An arginine flanked by an isoleucine and an aspartate stands out on this target surface: its long side chain offers a positive charge to acidic partners and a greasy stem to nonpolar ones. The target is a bacterial GIY-YIG domain-containing protein, from a family best known for DNA-cutting enzymes. Nothing described here was made or tested in a laboratory; structures and binding effects alike are computed.

Target sequence: MSRNYNFYVYIMASSSGTLYIGVTNSLERRVVEHKNDLIEGFSKQYQCHRLVYYEQYNDIRNAIAREKQMKNWGREKKENLTRTMNPKWVDLSAGWLNLKGIPRLATLARNDTRVG

Starting binder, a 75-residue minibinder: QELTEEEKIQELISRIFQIFERGVDKGDSLKEIMKKIKEAIKEDPGSDLPDNEDIKEFLEWIKGEFKERAALRKQ

Co-folded model of the target and the binder:
Amino acid sequence: MSRNYNFYVYIMASSSGTLYIGVTNSLERRVVEHKNDLIEGFSKQYQCHRLVYYEQYNDIRNAIAREKQMKNWGREKKENLTRTMNPKWVDLSAGWLNLKGIPRLATLARNDTRVG
Amino acid sequence: QELTEEEKIQELISRIFQIFERGVDKGDSLKEIMKKIKEAIKEDPGSDLPDNEDIKEFLEWIKGEFKERAALRKQ
Repeated sequence: MSRNYNFYVYIMASSSGTLYIGVTNSLERRVVEHKNDLIEGFSKQYQCHRLVYYEQYNDIRNAIAREKQMKNWGREKKENLTRTMNPKWVDLSAGWLNLKGIPRLATLARNDTRVG
Repeated sequence: QELTEEEKIQELISRIFQIFERGVDKGDSLKEIMKKIKEAIKEDPGSDLPDNEDIKEFLEWIKGEFKERAALRKQ
């Protein structure tokens, strides 16, 4: 049976610069949930609605280890990592559809055709 | 063919995470999700290591992750 495991470590940011780090196997759906304030606690309180960074893994344990590593960092180190991929600090999920919780997959056909 | 113990653990953990994500998406309780996870562990022919530290650590992570996602239950 073909393996289709895509796991993500991601960072959401608020307009005030507060950062939220999470892990998921559906980045698009998770981001939509953040934008709709469906993630309780820290993310909802600070409105962490902007996706500023993510990494993809084939093994969830590597994503979890990365999440723990990043959560151990101070803010400056998290921001420095984020700027290596997102120097303009833009919302990487801009243009994703989130109407009525119907997510669109983050994988775009023209950029990554890994169908074997 | 020859799956290493590490490869068997990776496959089981991936399956556990899929069960978790689908359960959260459906609004299942942690109790219901953990029941399905434990059933998957019992059915896996490579999971005769009840004391496996990677599996135990992953299940603790799952419980913490559920707490963070509790707001995804019915509004």

The arginine is target Arg61, between Asp59, Ile60 and the helix that carries Ile64, Glu67 and Lys68. In the starting model, binder Glu6 and Asp54 formed salt bridges with it, and binder Ile13 packed against it and Ile60. Further along binder helix 1, Phe17 lay against target Thr24, Asn25 and Ile60, and Glu21 hydrogen-bonded to Thr24. From binder helix 3, Trp61 covered target Val23 and Ile64, while Arg69 reached the backbone of Val23 and lay against Arg30. Each variant below is compared with the reference, the best design so far.

## Variant 1: position 9

The substitution was leucine in place of Ile9, on binder helix 1. Ile9 had made only slight contact with target Arg61. For the binder in complex with the target, this was predicted to be an affinity-enhancing change, and the variant became the reference. Leu9 packed against Arg61, and neighboring Ser14 gained contact with target Phe7. Leucine's differently branched side chain probably met the arginine's stem better.

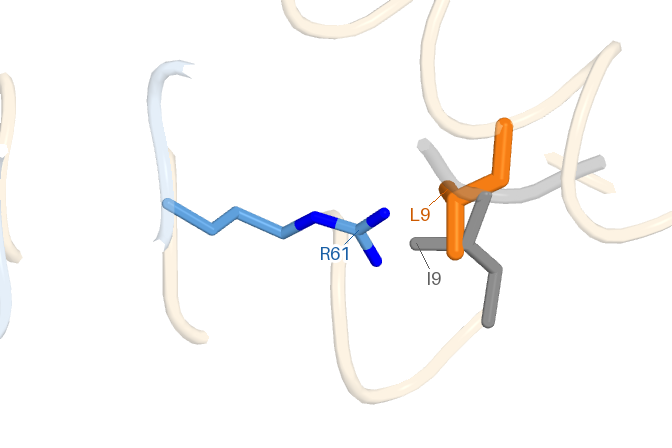
Leucine in place of Ile9, with the old side chain in gray, the new one in orange and target Arg61 in blue. Only one of the repeated predictions is pictured each time, with dashes for its possible hydrogen bonds; the discussion ignores those that don't recur across predictions.

## Variant 2: positions 9 and 13

This variant combined tryptophan in place of Leu9 with alanine in place of Ile13, one helical turn away. Leu9 had packed on target Arg61, and Ile13 on both Ile60 and Arg61. Predicted effect of the pair: favorable for binding, so both were carried forward. Trp9 now covered Ile60 and Arg61, while Ala13 kept only a light touch on Ile60. The large aromatic ring probably took over the surface that Ile13 gave up, though the two changes were not separated.

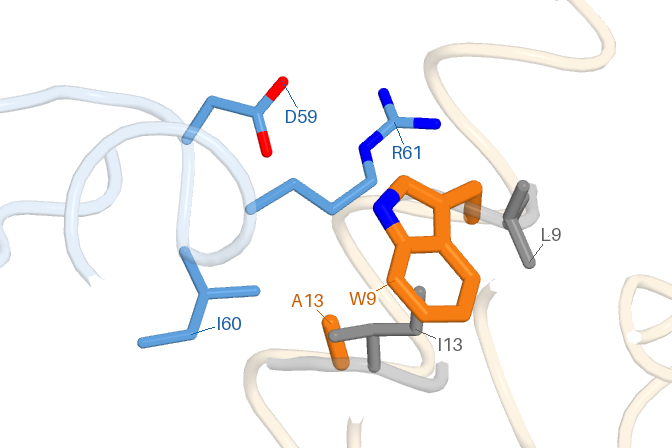
Tryptophan in place of Leu9 and alanine in place of Ile13, near target Asp59, Ile60 and Arg61.

## Variant 3: positions 6, 11 and 75

Three substitutions came together: arginine in place of Glu6, aspartate in place of Glu11 and lysine in place of Gln75. Glu6 had bridged to target Arg61 but sat near the like-charged Asp59; Glu11 had bridged to target Arg3 and packed on Tyr5; Gln75, in the terminal loop, had lightly touched Lys44 and Gln45. For binding to the target, the set was predicted to be inconsequential, and the reference stayed. Arg6 simply reversed the pattern, bridging to Asp59 and sitting near Arg61. Asp11 kept the Arg3 bridge, and Lys75 packed on Phe42. One charge pairing was probably exchanged for another of similar worth.

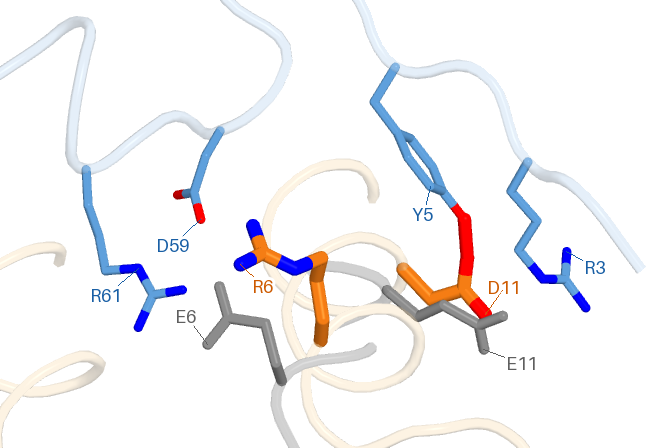
Arginine in place of Glu6 and aspartate in place of Glu11, near target Arg3, Tyr5, Asp59 and Arg61.

## Variant 4: positions 11 and 25

Valine in place of Glu11 was paired with serine in place of Asp25, both on helix 1. Glu11 had its salt bridge to target Arg3 and its packing on Tyr5; Asp25 sat close to target Glu33, another negative charge. With both substitutions, target binding was predicted to be enhanced, and the variant became the reference. Val11 and Ser25 made only light contacts with the same neighbors. Relief of the repulsion at Glu33 may have helped, but the pair was not tested apart.

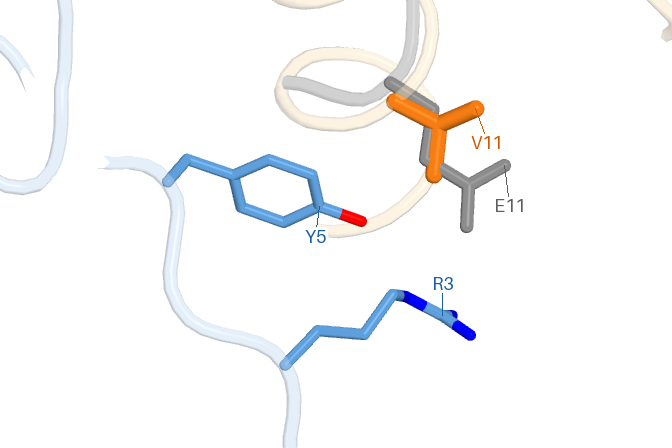
Valine in place of Glu11, near target Arg3 and Tyr5.

## Variant 5: positions 22 and 42

Here aspartate in place of Arg22 was joined by arginine in place of Lys42. Neither original residue had a steady contact with the target. Relative to the reference, the pair was predicted to make the interaction neither stronger nor weaker, and it was not kept. The new residues also stayed clear of the target, although Gln18 and Glu21 each gained a hydrogen bond to Asn25. Their distance from the interface probably explains the small effect.

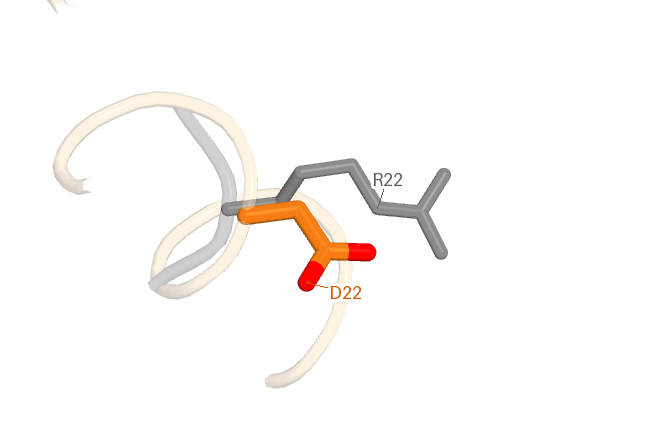
Aspartate in place of Arg22, with no target residue close enough to be drawn.

## Variant 6: position 21

The single substitution was methionine in place of Glu21. This glutamate had hydrogen-bonded to target Thr24 and formed a salt bridge with Arg29. For the complex, it was predicted to be a strongly affinity-reducing change, and the reference stayed. Met21 packed on target Arg30 instead, and binder Arg69 lost its hydrogen bond to the Val23 backbone. An uncharged side chain could not replace the acid's pairing with arginine, which is the likely cause.

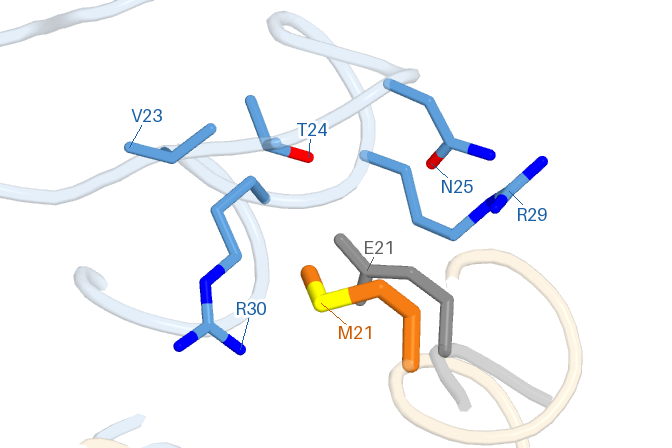
Methionine in place of Glu21, near target Val23, Thr24, Asn25, Arg29 and Arg30.

## Variant 7: positions 2, 9 and 21

Proline in place of Glu2, leucine in place of Trp9 and methionine in place of Glu21 were combined. Glu2 had no steady target contact; Trp9 hydrogen-bonded to Asp59 and packed on Ile60 and Arg61; Glu21 held Thr24 and Arg29. Predicted effect: highly unfavorable for binding, and the reference stayed. The model gave no reliable placement of this binder, so its new contacts cannot be read. Met21 alone had already brought a large predicted loss, which leaves the shares of the other two unknown.

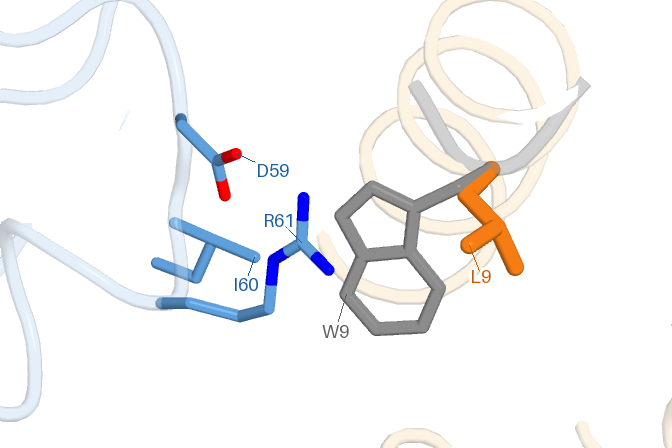
Leucine in place of Trp9, laid onto the earlier design's pose, near target Asp59, Ile60 and Arg61.

## Variant 8: position 3

Methionine in place of Leu3 changed the loop before helix 1. Binder Leu3 had only brushed target Arg3. For binding to the target, the substitution was predicted to be inconsequential, and the reference stayed. Met3 had no steady contact. Swapping one flexible nonpolar side chain for another at the edge probably altered little.

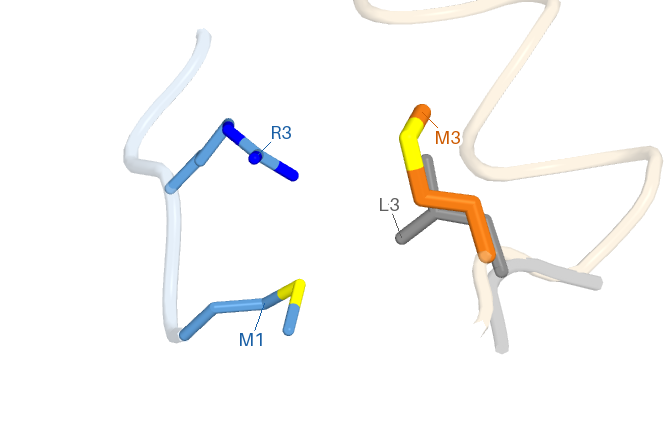
Methionine in place of binder Leu3, near target Met1 and Arg3.

## Variant 9: position 69

Lysine in place of Arg69 kept the positive charge on helix 3. Arg69 had hydrogen-bonded to the backbone of target Val23 and packed on Arg30, despite the like charge there. Target binding was predicted to be diminished, and the reference stayed. Lys69 remained near Arg30 but lost both the hydrogen bond and the packing. Trp9 also lost its contacts with Asp59 and Ile60, while Glu21 and Glu65 gained salt bridges to Arg30 and Lys71. Charge alone was probably not what made the arginine useful.

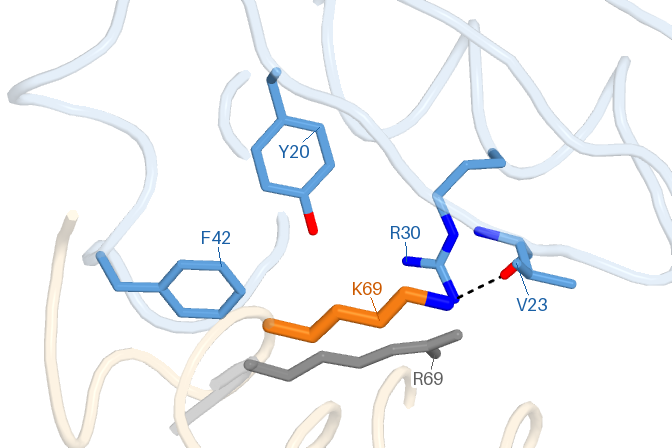
Lysine in place of Arg69, near target Tyr20, Val23, Arg30 and Phe42.

## Variant 10: positions 9, 13 and 18

Leucine in place of Trp9, leucine in place of Ala13 and alanine in place of Gln18 were introduced together. Trp9 had hydrogen-bonded to Asp59 and packed on Ile60 and Arg61; Ala13 had lightly touched Ile60, and Gln18 Asn25. Relative to the reference, the set was predicted to make the interaction stronger, and it became the reference. Leu9 and Leu13 both packed on Arg61. Gln10 now hydrogen-bonded to the Asn58 backbone, and Glu21 gained contacts with Asn25. Two medium-sized nonpolar side chains probably shared the arginine's stem well, but no single change can be credited.

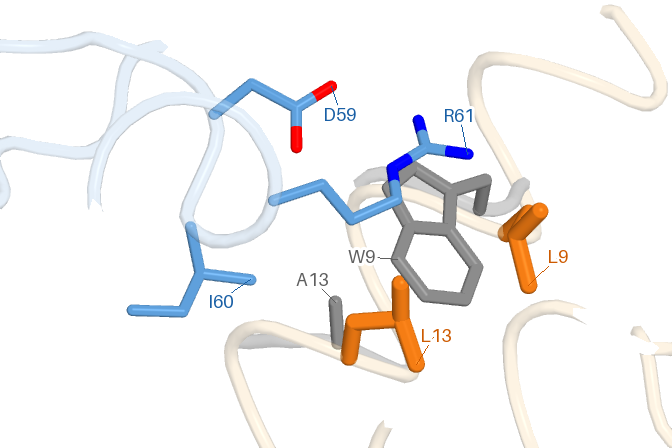
Leucine in place of Trp9 and leucine in place of Ala13, near target Asp59, Ile60 and Arg61.

## Variant 11: position 21

Methionine in place of Glu21 was tried on the new reference. The glutamate now hydrogen-bonded to Thr24 and the backbone of Asn25, packed on both, and bridged to Arg29. For the complex, this was predicted to be a strongly affinity-reducing change, and the reference stayed. Met21 packed on Thr24 and Arg30, and Arg69 again lost its contacts with Val23 and Arg30. The missing negative charge remains the likeliest reason.

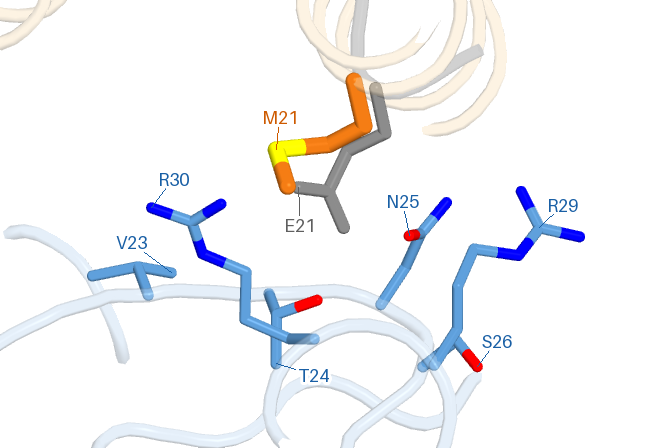
Methionine in place of Glu21 on the newer reference, near target Val23, Thr24, Asn25, Ser26, Arg29 and Arg30.

## Variant 12: positions 61 and 69

Tyrosine in place of Trp61 was combined with aspartate in place of Arg69. Trp61 had packed on Val23, Ile64 and Glu67 and hydrogen-bonded to Glu67; Arg69 had its Val23 and Arg30 contacts. Predicted effect: highly unfavorable for binding, and the reference stayed. Tyr61 kept all but the Val23 packing. Asp69 gained a salt bridge to Arg30 but lost the Val23 hydrogen bond, and Asp54 lost its bridge to Arg61. The shorter aspartate probably could not cover what arginine had, though this pairing does not prove it.

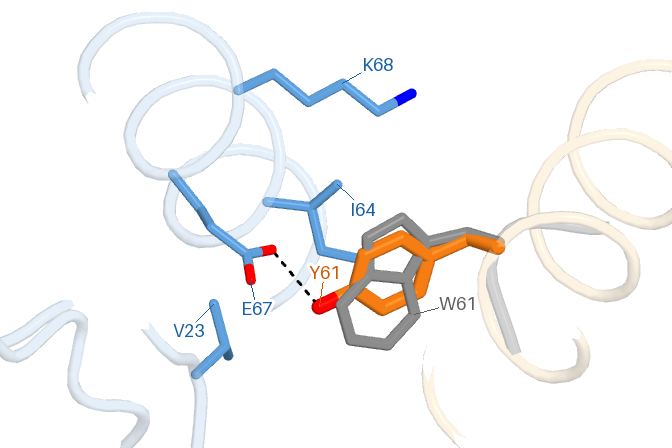
Tyrosine in place of Trp61, near target Val23, Ile64, Glu67 and Lys68.

## Variant 13: positions 17 and 54

Asparagine in place of Phe17 came with glutamine in place of Asp54. Phe17 had packed on target Phe7, Val23, Thr24, Asn25 and Ile60; Asp54 had bridged to Arg61. For binding to the target, the pair was predicted to be very harmful, and the reference stayed. No trustworthy pose emerged. A small polar side chain is a poor substitute for phenylalanine in a largely nonpolar pocket, a likely but unisolated cause.

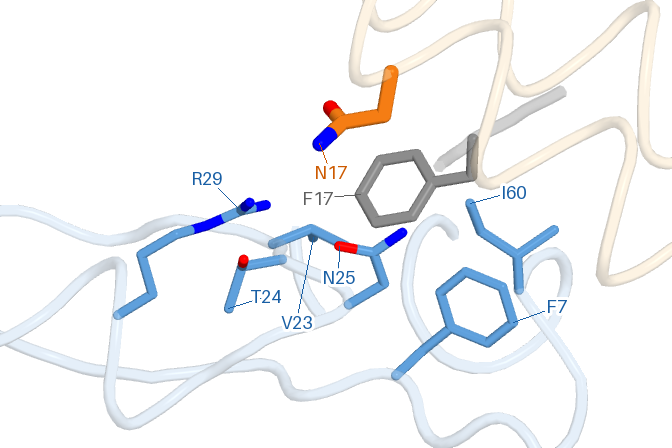
Asparagine in place of Phe17, near target Phe7, Val23, Thr24, Asn25, Arg29 and Ile60.

## Variant 14: positions 21, 61 and 65

Glutamine in place of Glu21, tyrosine in place of Trp61 and histidine in place of Glu65 were combined. Glu21 had its contacts with Thr24, Asn25 and Arg29, Trp61 its packing across Val23, Ile64 and Glu67, and Glu65 an unfavorable closeness to Glu67. Target binding was predicted to be greatly diminished, and the reference stayed. Gln21 hydrogen-bonded to Arg30 and the Val23 backbone, but without a salt bridge to Arg29; His65 had no steady contact. Loss of the negative charge at position 21 may again have mattered.

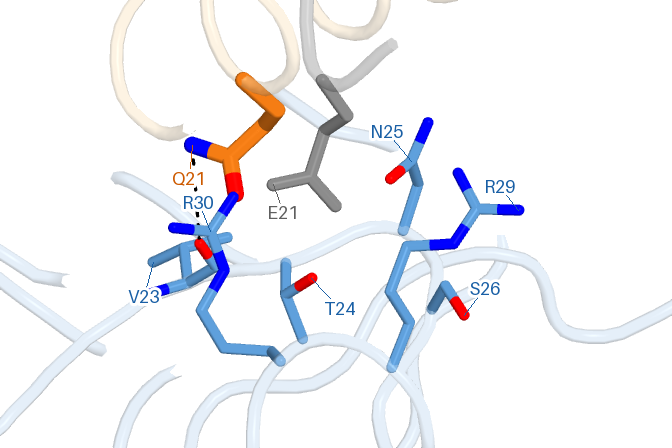
Glutamine in place of Glu21, near target Val23, Thr24, Asn25, Ser26, Arg29 and Arg30.

## Variant 15: positions 11, 46 and 61

Aspartate in place of Val11, asparagine in place of Gly46 and tyrosine in place of Trp61 formed this variant. Val11 had lightly touched Tyr5, Gly46 had no steady contact, and Trp61 spanned Val23, Ile64 and Glu67. Relative to the reference, the set was predicted to make the interaction neither stronger nor weaker, and it was not kept. Asp11 bridged to Arg3 and hydrogen-bonded to Tyr5, while Tyr61 gave up Val23 and Asp54 lost its Arg61 bridge. These gains and losses may have offset one another.

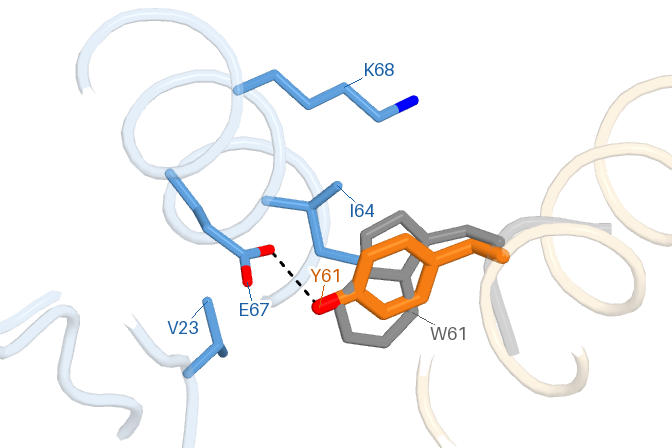
Tyrosine in place of Trp61, here alongside changes at positions 11 and 46, near target Val23, Ile64, Glu67 and Lys68.

## Variant 16: position 61

Tyrosine in place of Trp61 was now tested alone, against the same tryptophan contacts. For the complex, it was predicted to be an affinity-neutral change, and the reference stayed. Tyr61 kept its packing on Ile64 and Glu67 and its hydrogen bond to Glu67, losing Val23; the Asp54 bridge to Arg61 was also absent. A smaller aromatic ring with a polar group probably preserved enough of tryptophan's role.

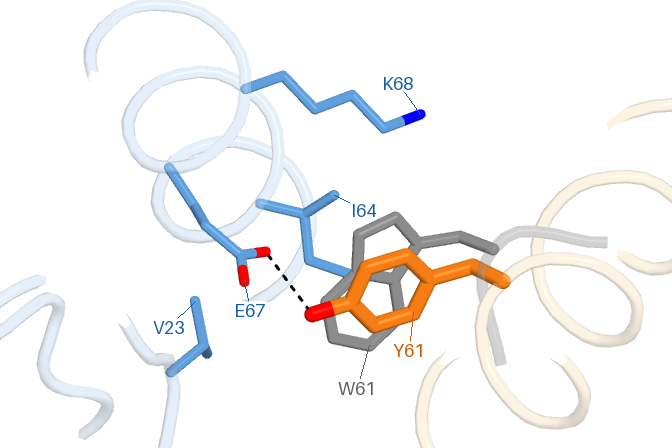
Tyrosine in place of Trp61 as a single substitution, near target Val23, Ile64, Glu67 and Lys68.

## Variant 17: position 3

Methionine in place of Leu3 was tried on the newer reference, where Leu3 had no steady target contact. Predicted effect: neutral for binding, and the reference stayed. Met3 made no steady contact either, consistent with a peripheral position.

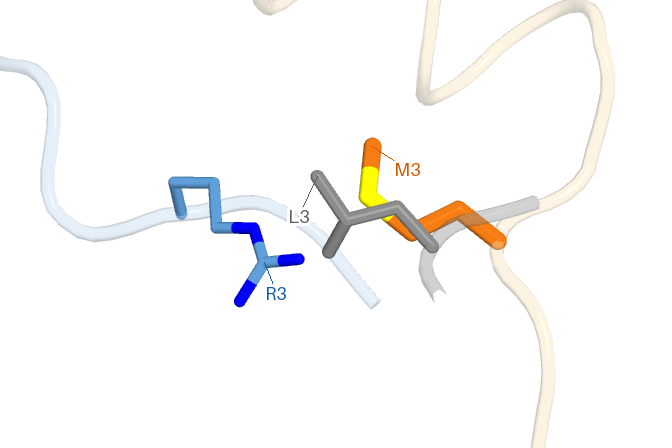
Methionine in place of binder Leu3 on the newer reference, near target Arg3.

## Variant 18: positions 10, 13 and 65

Isoleucine in place of Gln10, threonine in place of Leu13 and lysine in place of Glu65 were combined. Gln10 had hydrogen-bonded to the Asn58 backbone and packed on Asp59, Leu13 had packed on Arg61, and Glu65 sat near Glu67. For binding to the target, the set was predicted to be very harmful, and the reference stayed. The binder could not be placed reliably. Isoleucine cannot make glutamine's side-chain hydrogen bond, one possible factor among three.

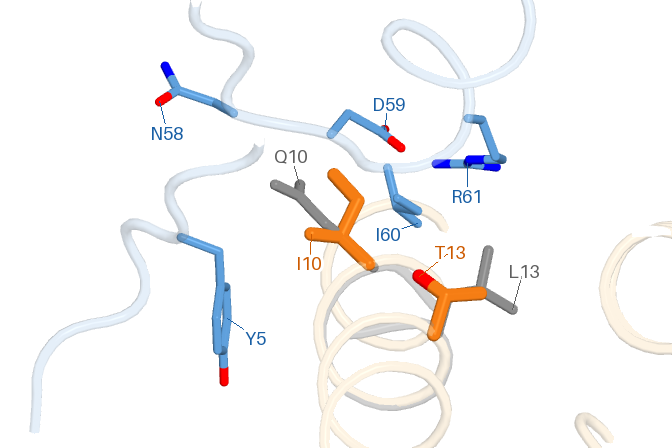
Isoleucine in place of Gln10 and threonine in place of Leu13, laid onto the earlier design's pose, near target Tyr5, Asn58, Asp59, Ile60 and Arg61.

## Variant 19: positions 3 and 21

Methionine in place of Leu3 was joined by methionine in place of Glu21. Leu3 had no steady contact; Glu21 held Thr24, Asn25 and Arg29. Target binding was predicted to be greatly diminished, and the reference stayed. Met3 packed on target Arg3, while Met21 packed on Thr24 and Arg30. As Met3 alone had been neutral, the loss of the acid at position 21 is the likelier cause.

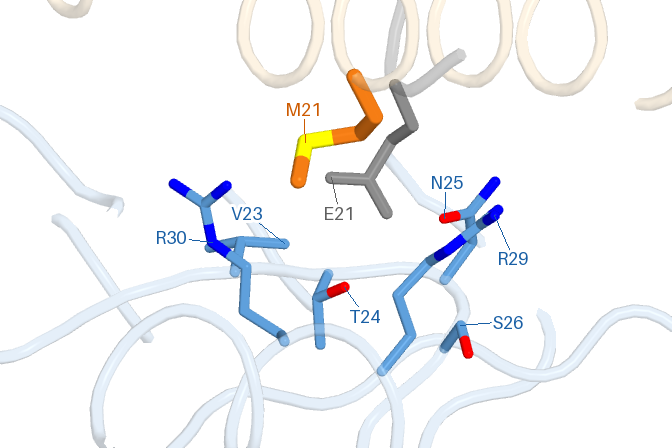
Methionine in place of Glu21, tested together with methionine in place of Leu3, near target Val23, Thr24, Asn25, Ser26, Arg29 and Arg30.

## The best design and what the target wants

The best design was variant 10, predicted to bind far better than the start. It differs by Leu9, Val11, Leu13, Ala18 and Ser25.

Final binder sequence: QELTEEEKLQVLLSRIFAIFERGVSKGDSLKEIMKKIKEAIKEDPGSDLPDNEDIKEFLEWIKGEFKERAALRKQ

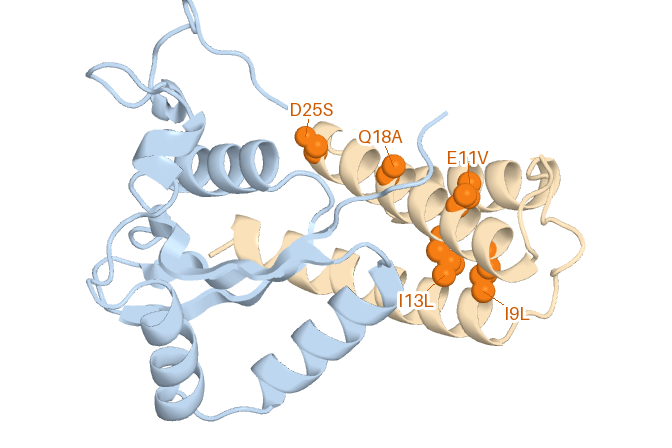
The whole final complex, with the target in pale blue, the binder in pale orange and the side chains that differ from the start as orange spheres.

The predictions favor nonpolar side chains at binder positions 9 and 13 that together cover target Arg61: the leucine pair did best, after tryptophan with alanine had also improved on its predecessor. Position 21 calls for glutamate, facing Thr24, Asn25 and Arg29. Methionine brought a large predicted loss each time, and glutamine fared no better in combination.

Position 69 favors arginine, which joins the Val23 backbone to Arg30. Lysine was worse alone, and aspartate far worse beside a tyrosine at 61 that proved neutral by itself. Position 61 needs an aromatic residue able to hydrogen-bond to Glu67; tryptophan and tyrosine served about equally. Phenylalanine at 17 and glutamine at 10 look valuable, but their replacements were tested only in company.

Positions 3 and 11 tolerated change, as did 22, 42 and 46 away from the interface. Serine at 25 avoids placing a negative charge beside Glu33, though its benefit was never separated from that of valine at 11. What to avoid, then, is losing the acid at 21, shortening or simplifying the arginine at 69, and, more tentatively, putting small polar side chains where Phe17 meets the nonpolar surface.